Substitutions in a minibinder against a CULT domain-containing protein

The target is a CULT domain-containing protein from Chalcidoidea: MASRNYLDFQYFSLLIFVFLATINYTRSHDEGEDYILCRLCGADLADAKSIVNHLSPYAFVIVNQTLFQRKGVEVQLLKNPLGIKFQSITLSNSKCAPVHNWQQDFSWYPGYAWKPCICNHCRVHHGWLFEPIETVNLSTKLPSKKGFFVLKLNSLLSENFADSLIVVPKSYRN

The starting binder, and first incumbent, is: MSKRDDVSEEELVEALAKLMRAVYKTRDRSDPRFVELYKRGAEIEARADSGFGVTRGEIYREAEDLIEELEEAAAEEAAQ

Modelled complex:
Amino acid sequence: MASRNYLDFQYFSLLIFVFLATINYTRSHDEGEDYILCRLCGADLADAKSIVNHLSPYAFVIVNQTLFQRKGVEVQLLKNPLGIKFQSITLSNSKCAPVHNWQQDFSWYPGYAWKPCICNHCRVHHGWLFEPIETVNLSTKLPSKKGFFVLKLNSLLSENFADSLIVVPKSYRN
Amino acid sequence: MSKRDDVSEEELVEALAKLMRAVYKTRDRSDPRFVELYKRGAEIEARADSGFGVTRGEIYREAEDLIEELEEAAAEEAAQ
């Protein structure tokens, strides 16, 4: 009688443990793998793991979203001197190719200089590279440890999303 | 004449959107004429997005001129 009830408690406890472990396992995998592509040409831009939150004091709207299989991405709404508005995310690294000279004027990040960066395949403007002013001419490899990219969200495409839209070629539809 | 010395934010954004839709349609063209027009369009976008050293009126005029060139090039191609 007692051993039977003890076994029932042990099985019940194991079921709860397996259930809790399964929940933790599933939650751990909810931050799945994704890659960020150029929306225009599909060229690789960045591993989604490179997304970091680097807030600008000039962001006038900040929205926390799940993007590119990543929770807690802070989307910043920023405005340039012409009044053009950008929904943007920040990355520690990307293949976005910096162009032109370093600029300090109108920086969204005090103490940082910036360059525009473009797709290295189709040249569409994706955003900007930011580097500390005091070290921009000293860095031999970009981005530096303190450097980061700001990318326009509307110029980006999730690889996982793009793969879900693959249409069967006409030759398969016959 | 006196037009376009006062371009609003909304007018600029609309013109850039129109330009970039037209420019992106040419991104896979190998014809050197369209390659050059594409490069100019991409540069206009990058300069506008940076907003440094340019005015709304300058970008607006550049966008309108390039749209006209793109339309003329497309019409010429279709006529042959």

All structures and binding outcomes here are computed predictions, with no experiment behind them.

Would A42E/R56I hurt how this binder sticks to the target? Yes, it is predicted to hurt. In the binder's helix 3, R56 lies against target L82 and hydrogen-bonds to its backbone; isoleucine keeps only the nonpolar contact. In helix 2, A42 grazes target R123, while glutamate finds no lasting partner. Binder E9 gains a salt bridge to target K79, but binder Y38 loses its hydrogen bond to target C122. Either substitution could be responsible.

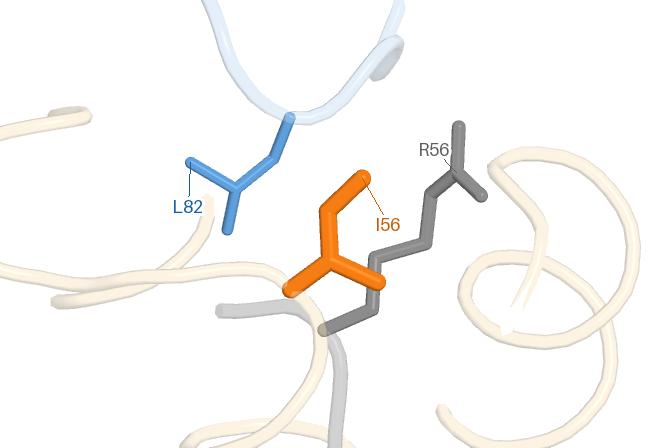
R56I beside target L82, with the old side chain gray, the new one orange and target residues blue. These views use one predicted model apiece and draw its polar contacts as dashes; the text follows the consensus of the predictions, so the two can differ.

Should E45N/F52H be considered a gain-of-binding variant? No, predicted binding is about neutral. Helix 2 residue E45 gives up its salt bridge to target K152. In the following loop, histidine keeps F52's contacts with target Q103, D105 and W114, loses F106 and adds a hydrogen bond to Q103. The changes may be mild, or may offset each other.

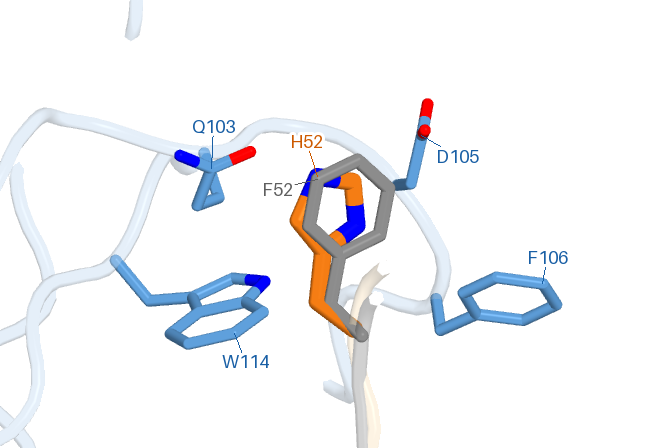
F52H with target Q103, D105, F106 and W114.

Would the A42W/D49Y variant outcompete the incumbent for the target? No, it is predicted to lose by a wide margin. D49, in helix 2, hydrogen-bonds to target H125 and forms a salt bridge with K152. Tyrosine touches both but makes neither bond. W42 settles against target I118 and R123, while binder E43 loses its hydrogen bond to target H100. Lost charge pairing and added bulk are both plausible causes.

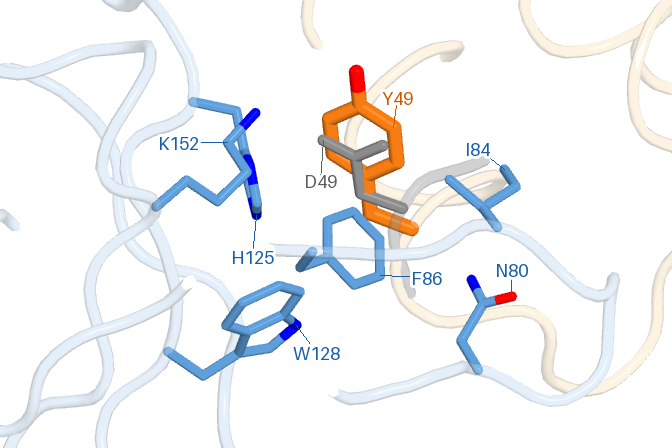
D49Y among target N80, I84, F86, H125, W128 and K152.

Does E9K/S50A weaken the binder's hold? Yes, the predicted damage is severe, and the binder can no longer be placed reliably on the target. In the incumbent, helix 1 residue E9 rests on target G83, and helix 2 residue S50 on target W114. The pair reverses a charge and removes a hydroxyl, but there are no trustworthy new contacts to show which matters.

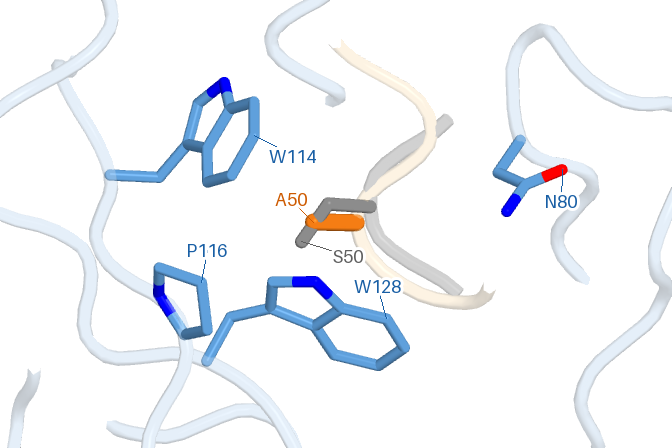
S50A near target N80, W114, P116 and W128.

Does Y24A/R56I count as a gain in binding? No, it is predicted to lose binding. Y24, in helix 1, covers target L40 and V124, whereas alanine hardly reaches L40. I56 again lacks the hydrogen bond to the backbone of target L82. Both losses could contribute.

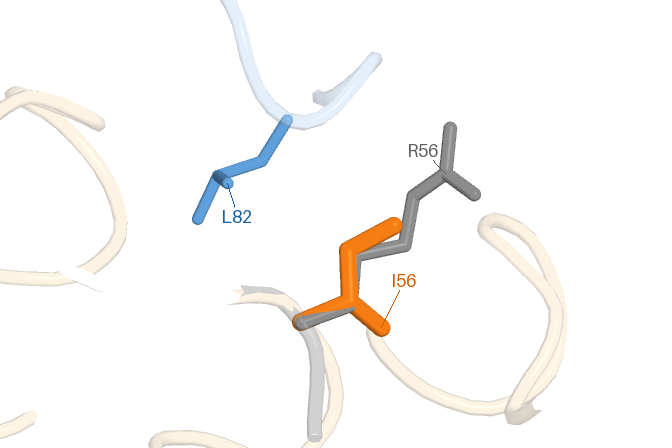
R56I next to target L82.

Could L16V/D49E beat the incumbent to the target? No, it is expected to fall far behind. Shortening L16 in helix 1 removes a faint contact with target I84. E49 keeps the salt bridge to target K152 but not the hydrogen bond to H125, and binder Y38 and E43 lose their hydrogen bonds too. The longer acid may unsettle helix 2, though V16 could also affect the binder's own packing.

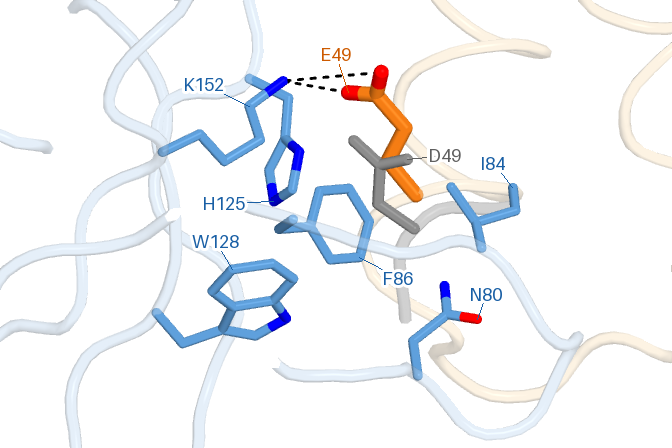
D49E among target N80, I84, F86, H125, W128 and K152.

Would Y24Q/R56Y harm binding? Yes, it is predicted to do so badly. Q24 retains target L40 but loses V124, and binder L12 slips off target I84. Y56 preserves both the packing on target L82 and the bond to its backbone, so that bond alone does not secure a good outcome. The contacts do not explain the size of the drop.

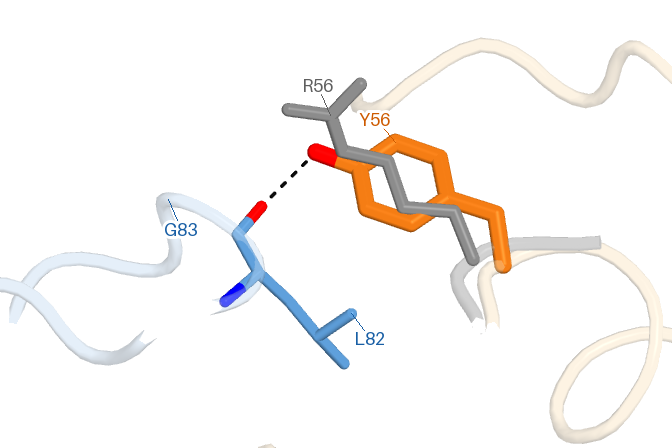
R56Y with target L82 and G83.

Is E43V/F52Y a gain-of-binding variant? No, modelled binding falls. Valine cannot make the hydrogen bond from helix 2 residue E43 to target H100. Y52 keeps all of phenylalanine's contacts and adds a hydrogen bond to target D105. The missing H100 bond is the visible loss, but the two substitutions are not tested separately.

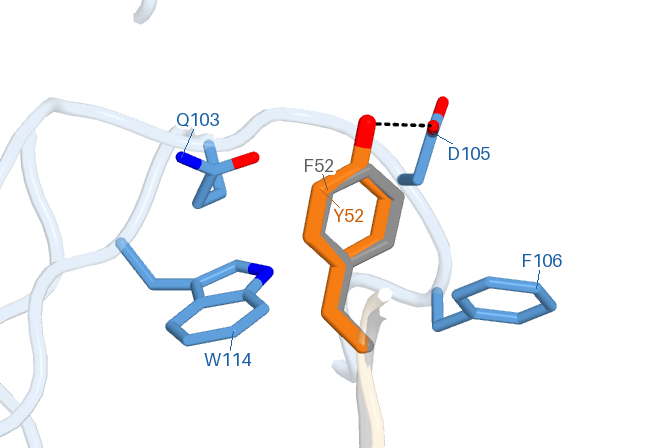
F52Y with target Q103, D105, F106 and W114.

Would Y24I/R56E win out over the incumbent? No, it is predicted to lose heavily. I24 touches target L40 but not V124. E56 still lies on target L82, but glutamate cannot donate a hydrogen bond to a backbone carbonyl as arginine can. Every R56 replacement has fared poorly, which suggests that arginine suits this spot, although each came with a second substitution.

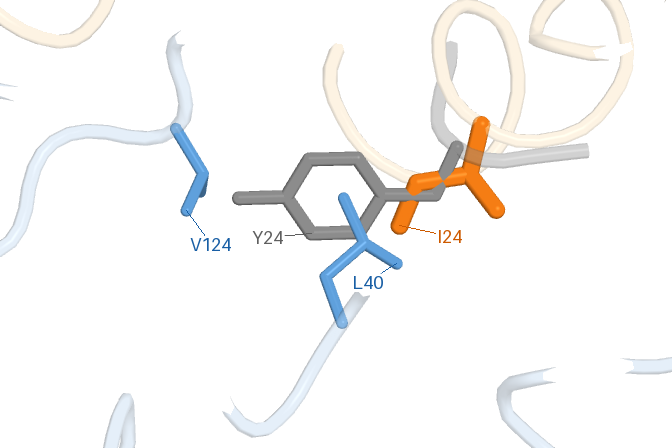
Y24I beside target L40 and V124.

Does Y24K/R27F hurt the binder's grip? No, it should help, according to the prediction. K24 keeps target L40 and loses V124. In the loop after helix 1, F27 gives up arginine's hydrogen bond to the L40 backbone but spreads over target L40, C41 and C122. An aromatic ring plausibly suits this nonpolar patch, though lysine may share the credit. Losing V124 is evidently tolerable here. Both substitutions are carried forward in the new incumbent.

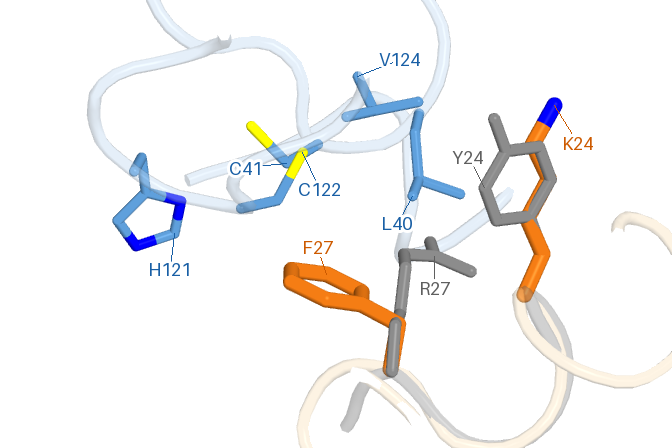
Y24K/R27F near target L40, C41, H121, C122 and V124.

Should K39D/F52V be classed as gaining binding? Yes, a gain is predicted. Helix 2 residue K39 only brushes target R123, which has the same charge; aspartate forms a salt bridge with it. V52 keeps target F106 and W114 while letting go of Q103 and D105. The new charge pair is an appealing explanation, but the smaller loop residue may also help. This variant becomes the incumbent.

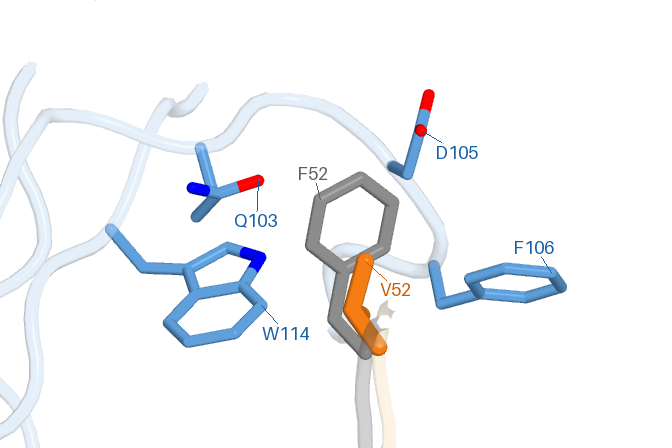
F52V with target Q103, D105, F106 and W114.

Would A42N/E64M outcompete the incumbent? Plausibly not; the models look evenly matched. N42 only skims target C122, R123 and V124, and position 64 in helix 3 has no persistent target contact as either residue. Little changes at the interface, and the incumbent stays.

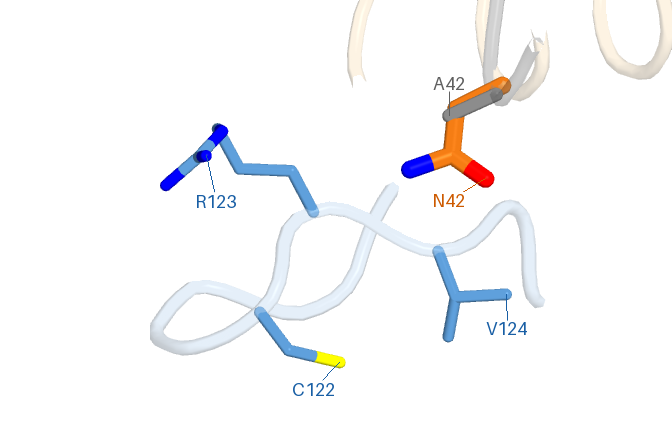
A42N near target C122, R123 and V124.

Would A46Q/V54A loosen the complex? No, the prediction shows no real effect. In helix 2, Q46 trades alanine's contact with target H125 for packing on I118 and a hydrogen bond to H100. Loop position 54 stays at the fringe of target L82. Binder E43 and R56 lose their hydrogen bonds while E45 gains one to the backbone of target H125, so gains and losses may cancel. Neither substitution is kept.

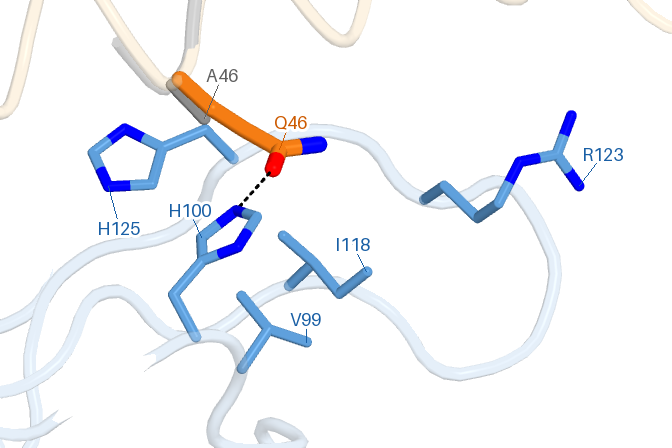
A46Q among target V99, H100, I118, R123 and H125.

Is D49E/V52K a variant that gains binding? No, its computed binding is weaker. This time E49 keeps the bonds to both target H125 and K152. K52 forms a salt bridge with target D105 and touches Q103 and W114, but leaves F106. The contacts offer no clear cause, especially since H52 also left F106 in a neutral trial. Both variants carrying D49E lose ground, hinting that the shorter acid fits better.

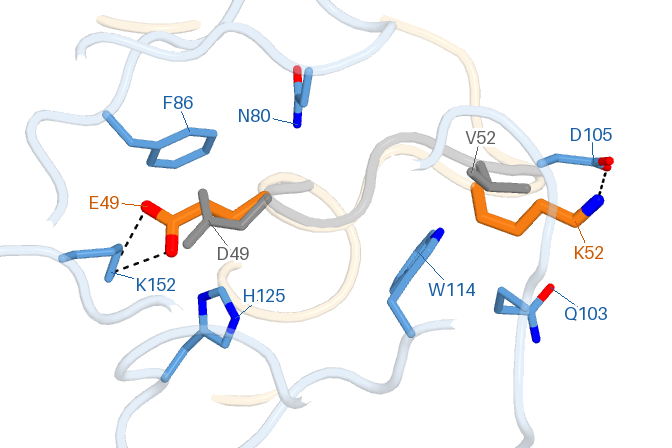
D49E/V52K with target N80, F86, Q103, D105, W114, H125 and K152.

Could D6N/A42N displace the incumbent from the target? Probably not; they are predicted to be about level. Binder loop position 6 has no regular target partner before or after. N42 now rests on target V124 with no evident benefit, and the incumbent is unchanged.

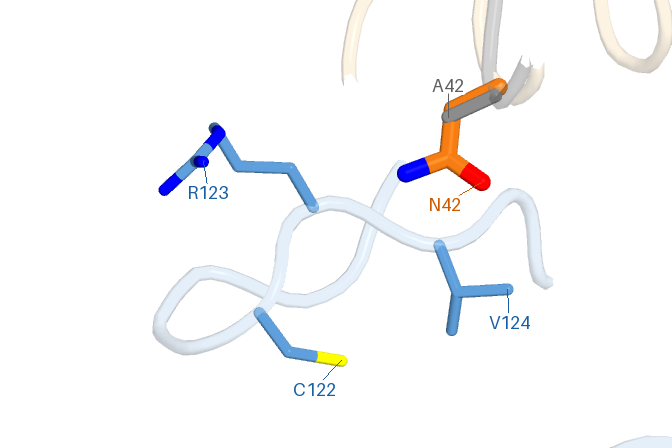
A42N beside target C122, R123 and V124.

Does R29S/A46I impair binding? No, little change is predicted. Binder loop position 29 makes no stable target contact either way. I46 keeps target H125 and also reaches H100, P116 and I118. There appears to be room for a larger side chain here, but filling it brings no clear reward, and the pair is not adopted.

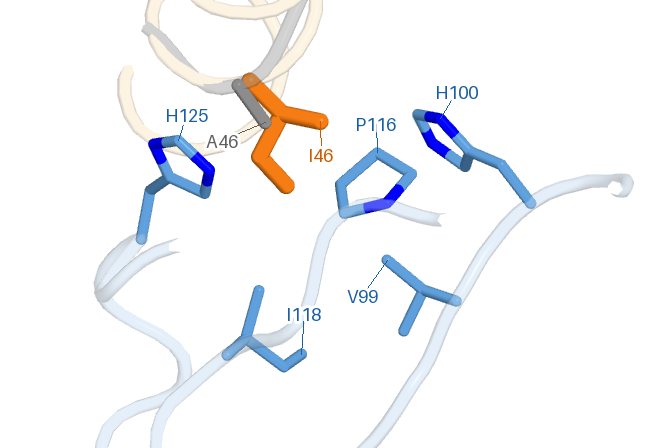
A46I among target V99, H100, P116, I118 and H125.

The best design overall carries Y24K/R27F/K39D/F52V. It is predicted to bind far better than the start, with a confidently modelled interface.

Its sequence is: MSKRDDVSEEELVEALAKLMRAVKKTFDRSDPRFVELYDRGAEIEARADSGVGVTRGEIYREAEDLIEELEEAAAEEAAQ

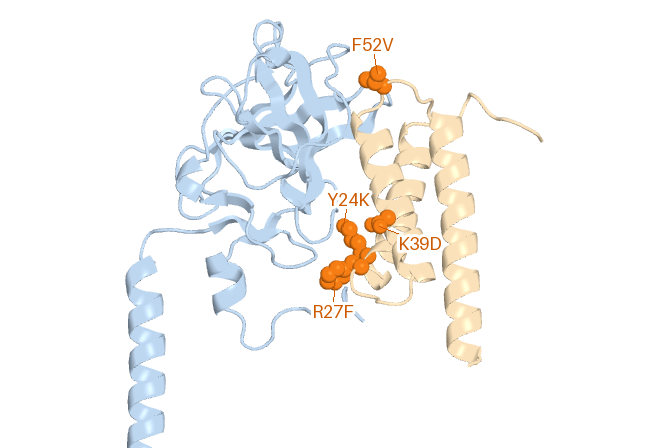
The final complex, with the target pale blue, the binder pale orange and side chains that differ from the start as orange spheres.

What does this target want from a binder? The predictions favor a short acid at binder position 49, bonding to target H125 and K152 while its backbone bonds to N80. Other acids along helix 2 complement the target: D39 meets R123, E43 meets H100, and the seemingly less essential E45 meets K152. Around target L40, C41 and C122, the favored arrangement is an aromatic F27 alongside K24 and Y38. Valine suffices at 52 against target F106 and W114, with S50 also on W114. Binder R56, L12 and E9 cover the target's L82 to I84 stretch.

The predictions argue against lengthening D49, replacing R56 or combining E9K with S50A. They also discourage glutamate or tryptophan at 42 and valine at 43, while extra contacts from N42, Q46 or I46 bring no apparent gain. Because every trial changes two residues, these preferences are firmer for the pairs than for any single position.